Designing a nanobody against a UspA domain-containing protein from Wenyingzhuangia

Target sequence: MNKILVPTDFSIESLSLLIGALENENNSVDIVLVYGMSLPTSITELLFFSKQKCLEELQNIEFLNALSDVKEVYKDKINSITSDFFHGFNKNAFQNYLQGHGINKAYIPDDGKSILSNKRKGFDLISFIKKSDTDICEIRYPNGENLKLVGFNMLIAN

Starting nanobody, numbered sequentially rather than by an antibody scheme: QVQLQESGGGLVQAGGSLRLSCAASGSIFSDNVMGWYRQAPGKQRELLASIIIDGRTYYADSVKDRFTISRDNAKNTVYLQINSLKPEDTAVYYCNSDPGYDSDSDDEYWGQGTQVTVSS

Folding the sequences together gives this model.
Amino acid sequence: MNKILVPTDFSIESLSLLIGALENENNSVDIVLVYGMSLPTSITELLFFSKQKCLEELQNIEFLNALSDVKEVYKDKINSITSDFFHGFNKNAFQNYLQGHGINKAYIPDDGKSILSNKRKGFDLISFIKKSDTDICEIRYPNGENLKLVGFNMLIAN
Amino acid sequence: QVQLQESGGGLVQAGGSLRLSCAASGSIFSDNVMGWYRQAPGKQRELLASIIIDGRTYYADSVKDRFTISRDNAKNTVYLQINSLKPEDTAVYYCNSDPGYDSDSDDEYWGQGTQVTVSS
């Protein structure tokens, strides 16, 4: 079973990259949606850091509904989807992350555009992915016409 | 021309603690990702922890609860506090300075390493 990384900022728009990855895959895959996120500087805040709480704050109901729709449309290609964070600063940290999670392929947009929206404080994983040793698949972002074909009114709402 | 100089290694009993220090020259300290690695005999070198100028940190999952990286910007020094030491922590520990992903530089610096030996 291949395990693929899809970078995200947990916006509905970022699900376009997930959809493009699923269209490109021929077989069922495990998917990790990964957001680049710095940890707090305080030791006290680090001790009380909770991944689950951060995910709940970042994944609003509109995103979760859109993700649920993607899961239904692509159910034959999805073995699992999980959400996670990457906190490192360099190639060695990212390679450790990929190896520790068994990730063997990553997806990025073919035009080099950032996944992050202006309102997110995380960091972009595209440069980390490009410098990594993993297999990289560059895909064209699906346009709004393709999203409507799969019935995702929420994915194209501005 | 020594760019990074480690100290604080030695022989310690299991359950004990050590604090490793790494003194760095100014520009490679402030501009770069400072990190600690280790290499046991016959094993690959592994990243343990990193810290950047504003104090943000990274820890490998294997050491997150036992190791603490910190920095003293006035002394251009990075520390690694190693607690609850186990025999499997026996390795040469290296300080590293790495320009990171967004730098135009490829200049990476390594110290000579300091031996940590944990007896049972």
């Amino acid at each position: 079973m291949n395990k693929i990384l899809v970078p995200t900022d947990f916006s509905i728009e970022s699900l376009s990259l997930l959809i493009g990855a699923l269209e490109n895959e021929n077989n069922s895959v495990d998917i990790v949606l990964v957001y680049g996120m710095s940890l707090p500087t305080s030791i006290t805040e680090l001790l009380f850091f909770s991944k689950q709480k951060c995910l709940e704050e970042l994944q609003n109901i509109e995103f979760l509904n859109a993700l649920s729709d993607v899961k239904e449309v692509y159910k034959d290609k999805i073995n699992s989807i999980t959400s996670d964070f990457f906190h490192g600063f360099n190639k060695n940290a990212f390679q450790n992350y990929l190896q520790g999670h068994g990730i063997n392929k990553a997806y990025i947009p073919d035009d080099g555009k950032s996944i992050l929206s202006n309102k997110r404080k995380g960091f972009d994983l595209i440069s980390f992915i490009k410098k990594s040793d993993t297999d990289i698949c560059e895909i064209r972002y699906p346009n709004g016409e393709n999203l409507k074909l799969v019935g995702f009114n929420m994915l194209i709402a501005n | 021309q020594v760019q990074l100089q480690e100290s604080g290694g030695g022989l310690v009993q299991a359950g004990g603690s050590l604090r490793l220090s790494c003194a760095a020259s100014g520009s490679i300290f402030s501009d770069n990702v400072m990190g600690w690695y280790r290499q046991a005999p016959g094993k690959q070198r592994e990243l343990l922890a990193s810290i950047i100028i504003d104090g943000r940190t990274y820890y490998a999952d294997s050491v997150k609860d036992r190791f603490t990286i910190s920095r003293d910007n006035a002394k251009n020094t990075v520390y690694l506090q190693i607690n609850s030491l186990k025999p499997e922590d026996t390795a040469v520990y290296y300080c590293n300075s790495d320009p990171g992903y967004d730098s135009d530089s490829d200049d990476e610096y390594w110290g000579q390493g300091t031996q940590v030996t944990v007896s049972s």

Every structure and outcome here is a computed prediction, and none has been tested in the laboratory.

1. What is the net effect on predicted binding when the starting nanobody receives Y101→I in CDR3? A net gain. The tyrosine rests against S127 and F128 in a target helix, while its backbone hydrogen-bonds to target K131. Isoleucine keeps these interactions and adds side-chain contact with target N90, K91 and K131. A compact, branched hydrocarbon probably fits between these residues better than a flat ring does. This mutant becomes the baseline.

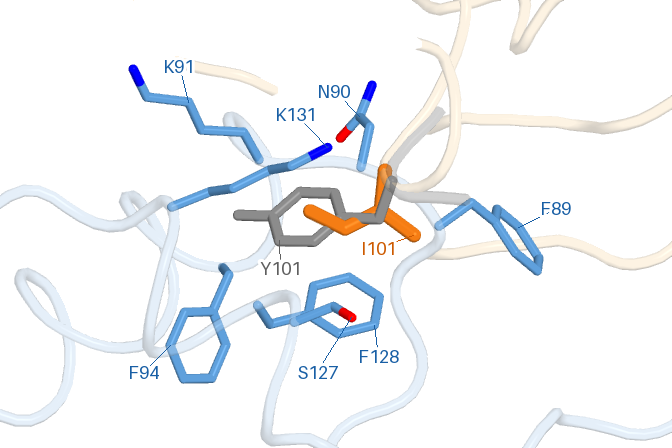
Y101→I among target N90, K91, S127, F128 and K131, with the old side chain gray, the new one orange and target residues blue. These views use one predicted model apiece and draw its polar contacts as dashes; the description keeps to bonds found in a majority of the models.

2. A quick check on I101→H: is the prediction a gain, a loss or a wash? A large loss. Isoleucine spans the target surface from N90 to K131, but the histidine mutant cannot be placed reliably, so its contacts are unknown. A polar ring may be a poor match for target F128 and the hydrocarbon stems of the neighboring lysines. I101 stays.

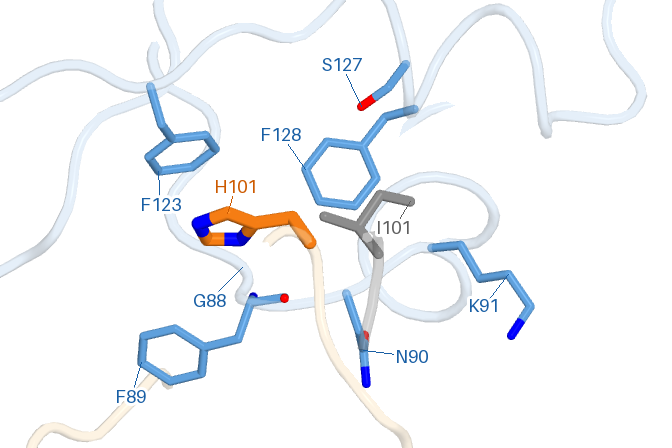
I101→H near target N90, K91, S127 and F128.

3. With G55→V in CDR2 and I101→V in CDR3, is the mutant predicted to bind more strongly than the baseline, or more weakly? More weakly. G55 grazes target T41, whereas V55 has no consistent partner. V101, a carbon shorter than isoleucine, loses target K91 but keeps its other contacts, and binder D106 gains a salt bridge to target K131. An underfilled site at 101 could explain the loss, but the two changes cannot be separated, and neither is kept.

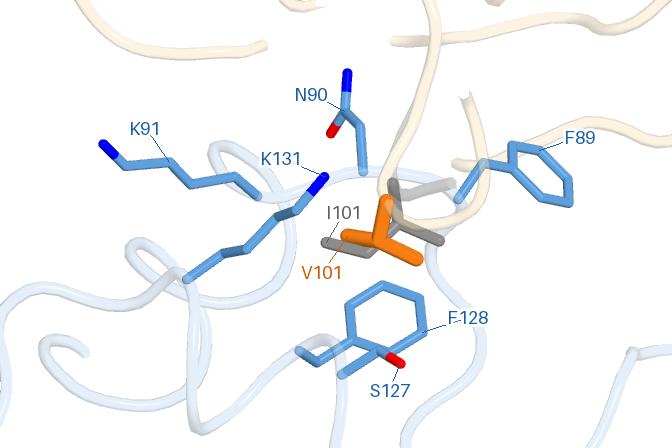
I101→V with target N90, K91, S127, F128 and K131.

4. Is the D98→N mutant expected to hold the target more tightly? Seemingly not; its grip loosens. In CDR3, D98 both hydrogen-bonds to target N90 and lies snugly against it. Asparagine retains the bond without the close fit, although binder V33 now meets N90. Since the two side chains are similar in shape, the negative charge may matter, perhaps because a carboxylate accepts hydrogen bonds more strongly than an amide. D98 remains.

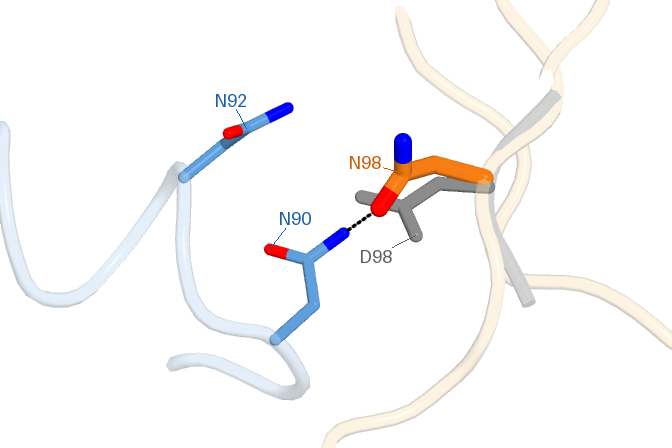
D98→N beside target N90 and N92.

5. What does G100→D in CDR3 do to predicted binding? It brings a net gain. Both glycine and aspartate only brush target F89 and N90, so the new contacts arise elsewhere: binder V33 meets target N90, binder L47 meets target N96, and binder D98 adds a hydrogen bond to target N92. Replacing flexible glycine may steady the loop and help its neighbors settle. The baseline now carries D100 and I101.

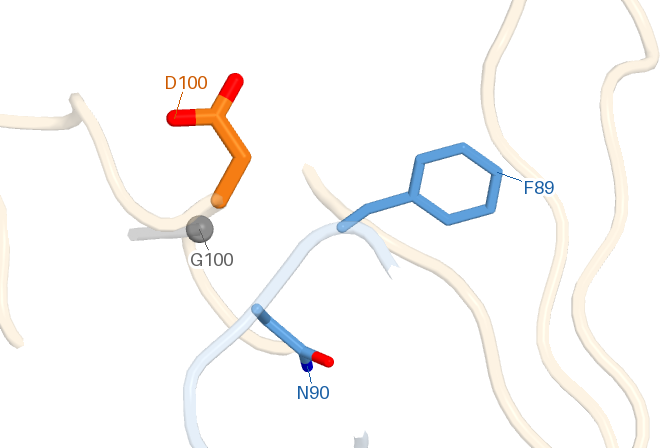
G100→D beside target F89 and N90.

6. On this baseline, is I101→Y a predicted gain, loss or wash? A large loss. Both residues use their backbone to hydrogen-bond with target K131 and with the backbone of target F89. The tyrosine side chain, however, contacts only target S127 and F128, giving up N90, K91 and K131. This mirrors the first mutant and suggests that backbone bonds cannot make up for a poorer side-chain fit. Isoleucine is retained.

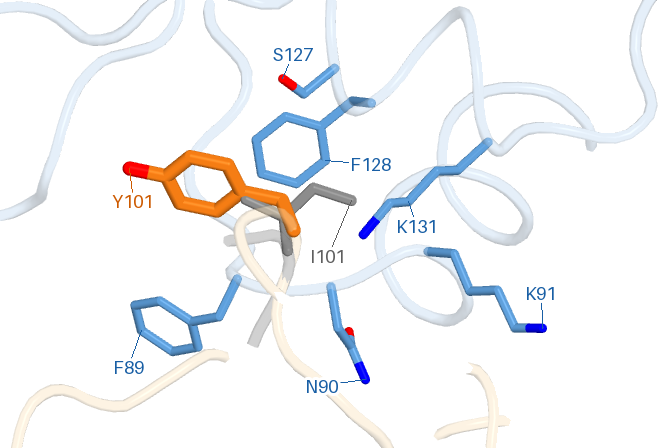
I101→Y among target F89, N90, K91, S127, F128 and K131.

7. Which better describes the I101→L mutant in the model, a stronger binder or a weaker one? A much weaker one. Leucine preserves the backbone hydrogen bonds and still lies against target S127, F128 and K131, but it loses N90 and K91. It has the same atoms as isoleucine and branches one carbon farther out, so the site appears to read shape as well as hydrophobicity. The baseline stands.

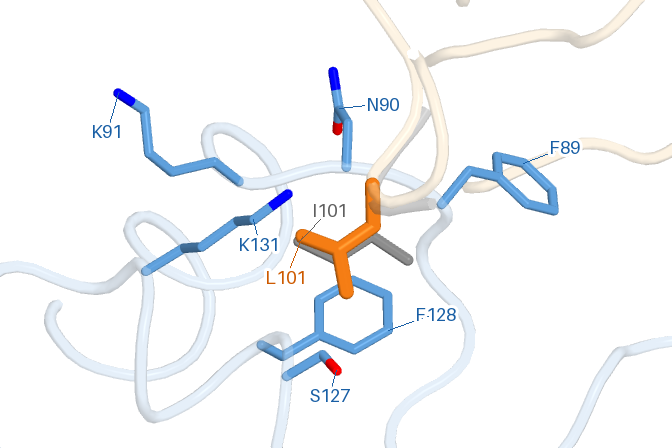
I101→L with target N90 and K91 and the helix residues S127, F128 and K131.

8. Does I101→M tighten the modelled hold on the target? Seemingly not; the hold slackens, though less than with leucine. Methionine reaches the same target residues as isoleucine and keeps the backbone bond with F89, but the one to K131 disappears. Its longer, more flexible chain may fill the site at the cost of holding the backbone less well. The change is dropped.

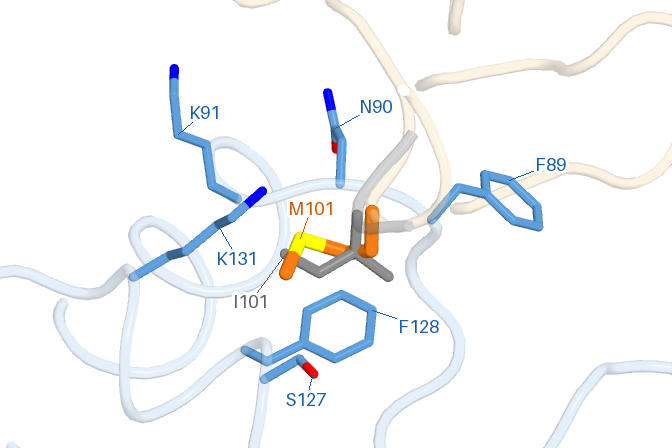
I101→M surrounded by target F89, N90, K91, S127, F128 and K131.

9. What is the predicted net effect of S103→W, farther along CDR3? A large net loss. Serine makes only glancing contact with target K131. Tryptophan forms a backbone hydrogen bond to that lysine, but its ring finds no target surface to lie against. The contacts do not explain the drop; the bulky side chain might disturb the loop that presents I101. S103 stays.

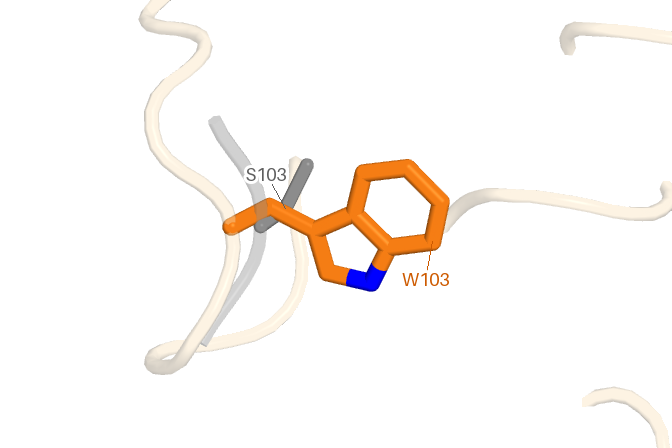
S103→W, with no target residue near enough to be drawn.

10. Taken together, do Y58→L in CDR2 and E108→S in CDR3 compute as a gain, a loss or a wash? A large loss. In the baseline, Y58 covers target G88, F89 and A93 and hydrogen-bonds to N96, while E108 hydrogen-bonds to target N92. The mutant yields no trustworthy binding arrangement. Leucine cannot hydrogen-bond through its side chain and serine has much less reach than glutamate, so either or both could be responsible. Neither is carried forward.

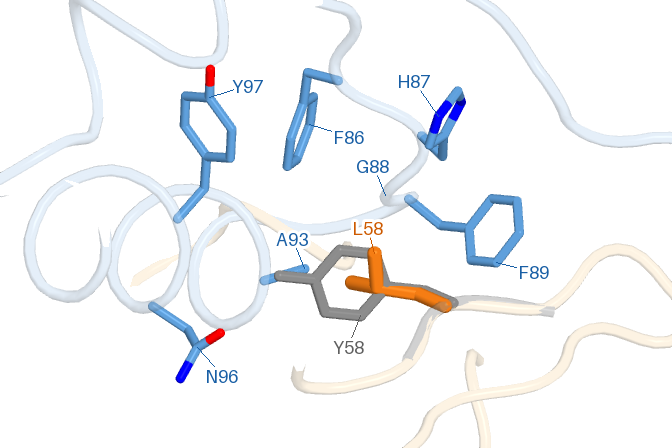
Y58→L, laid onto the earlier design's pose, near target G88, F89, A93 and N96.

11. Is the T57→R mutant, changed in CDR2, a stronger or a weaker predicted binder? Neither; it is about equivalent. Threonine skims target L39, H87 and F89, whereas the longer arginine hydrogen-bonds to the backbone of target T41. Such a bond at the edge of the interface may do little more than replace one with water. The baseline keeps T57.

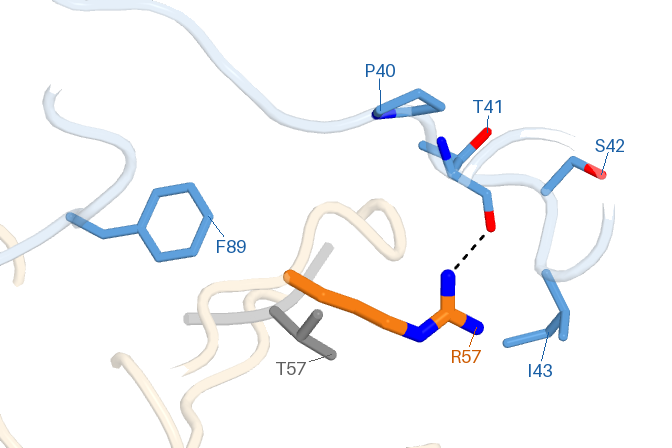
T57→R near target P40, T41, S42 and F89.

12. Do S30→D in CDR1 and D98→E in CDR3 give a tighter predicted grip? Seemingly not; the grip stays similar. Position 30 makes no lasting contact with the target as either residue. E98 preserves aspartate's charge and its hydrogen bonds to target N90 and N92, and adds close contact with N92. With the same polar links in place, a similar result is plausible. The pair is not adopted.

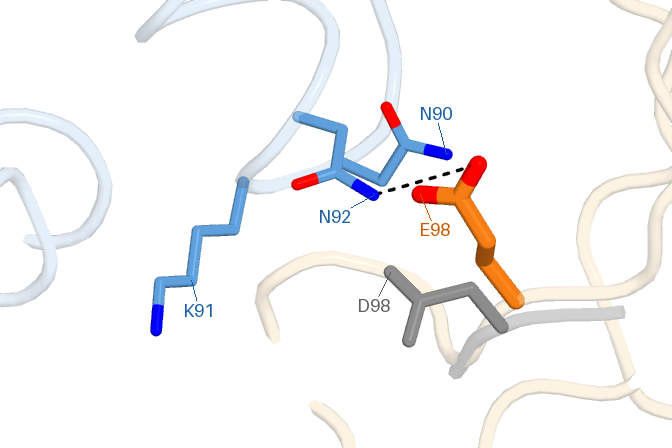
D98→E next to target N90, K91 and N92.

13. How does predicted binding shift when the baseline receives G55→A? There is no appreciable net effect. Alanine, like glycine, only grazes target T41. This part of CDR2 seems to have room for a methyl group but little for it to bind. G55 remains.

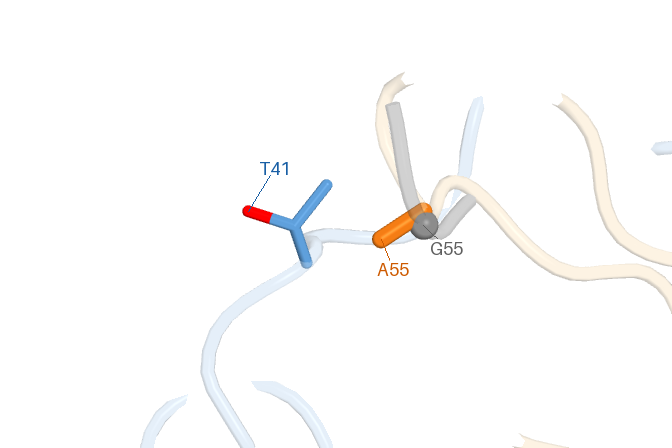
G55→A beside target T41.

14. Now D98→E alone: a predicted gain, loss or wash? A wash. Glutamate again keeps the hydrogen bonds to target N90 and N92 and sits closer against N92, while binder L47 loses contact with target N96. Set beside the asparagine mutant, this suggests that charge matters more here than exact length. The baseline keeps D98.

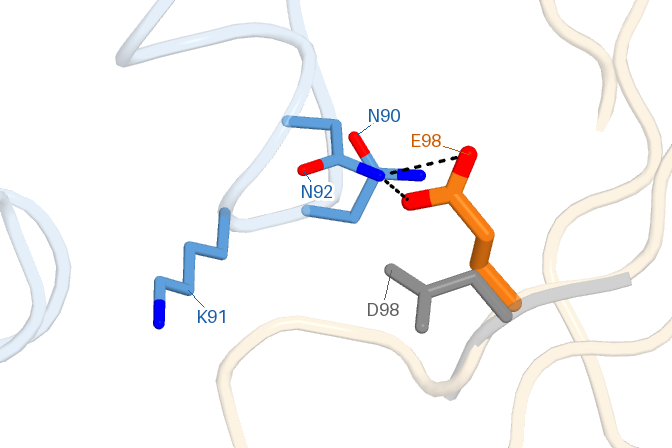
D98→E on its own, with target N90, K91 and N92.

15. Does the model make E108→Y a stronger binder than the baseline, or a weaker one? A weaker one. Glutamate hydrogen-bonds to target N92, but tyrosine forms no persistent contact, and binder L47 also parts from target N96. A carboxylate probably suits the asparagine's amide better than a bulky ring does. E108 is retained.

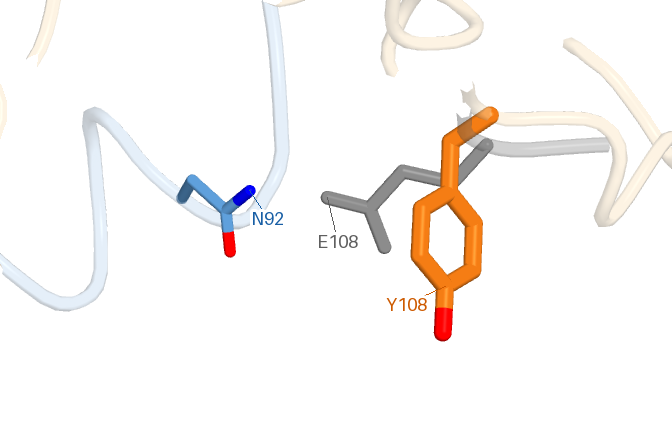
E108→Y near target N92.

16. Should the P99→Y mutant, changed in CDR3, hold on more tightly? Seemingly not; its predicted grip loosens. Either residue has only marginal contact with target N90. Binder S103 gains a backbone hydrogen bond to target K131, but binder D98 loses its bond to target N92 and binder L47 loses target N96. Proline's rigid ring may therefore serve to shape the loop for its neighbors. P99 stays.

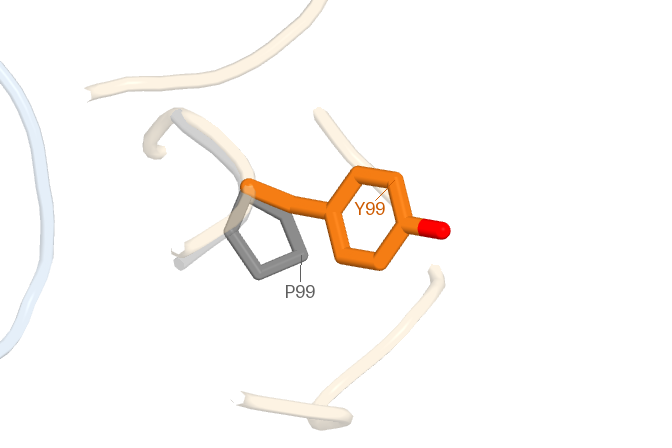
P99→Y, with no target residue within drawing range.

17. What is the net predicted effect of combining I52→A and Y58→T in CDR2? A net gain. A52 still contacts target F89, as isoleucine does. T58 also keeps F89, but trades tyrosine's contacts with target G88, A93 and N96 for L39 and H87. In the binder's framework, Y37 now rests against target N96, and the backbones of R45 and L47 hydrogen-bond to it. Meanwhile, Y37 loses its hydrogen bond to target N92, and binder R56 lets go of target S38 and T41. Smaller side chains may let the framework settle closer to the target helix bearing N96, though neither change can be credited alone. Both enter the baseline.

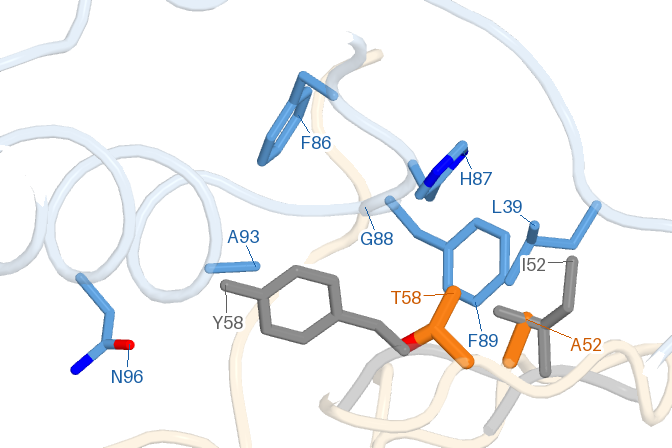
I52→A and Y58→T around target L39, H87, G88, F89, A93 and N96.

18. Is D100→E a gain, a loss or a wash in the prediction? A wash. Aspartate lightly touches target F89 and N90, and glutamate only F89. Their equivalence fits the idea that this position acts on the loop more than through a specific contact. D100 remains.

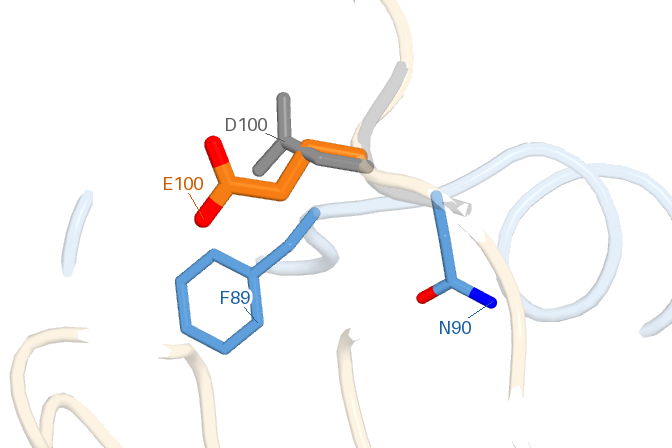
D100→E beside target F89 and N90.

The best design overall is mutant 17, carrying I52→A, Y58→T, G100→D and Y101→I. It is predicted to bind far better than the starting nanobody, with moderate confidence in its modelled interface.

Final sequence: QVQLQESGGGLVQAGGSLRLSCAASGSIFSDNVMGWYRQAPGKQRELLASIAIDGRTTYADSVKDRFTISRDNAKNTVYLQINSLKPEDTAVYYCNSDPDIDSDSDDEYWGQGTQVTVSS

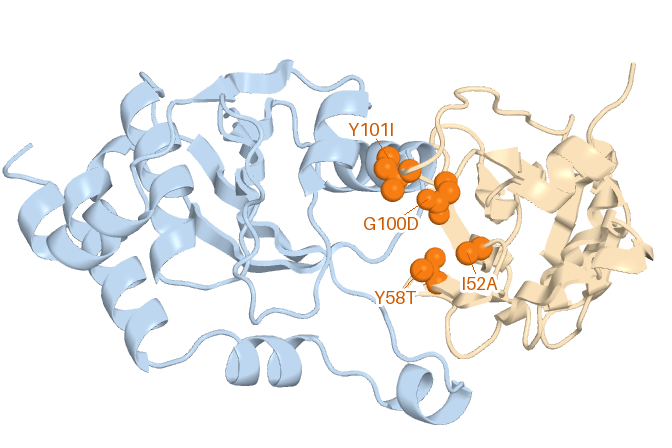
The whole final complex, with the target pale blue, the binder pale orange and the side chains that differ from the start shown as orange spheres.

The predictions favor a binder that surrounds target F89 and grips the neighboring helices. Binder V33, S50, A52, R56 and T58 gather around F89, with the small A52 and T58 favored as a pair, while framework Y37, R45 and L47 engage target N96. Binder position 101 favors isoleucine, which links target N90 and K91 to S127, F128 and K131 while keeping its backbone hydrogen bonds. Target N90 and N92 are best served by an acidic residue at binder 98, with glutamate at 108 also bonding to N92. In the CDR3 loop, the predictions favor proline at 99 and aspartate or glutamate over glycine at 100. They argue against asparagine at 98, against tyrosine, histidine, leucine or methionine at 101, and against large aromatic side chains at 99, 103 and 108.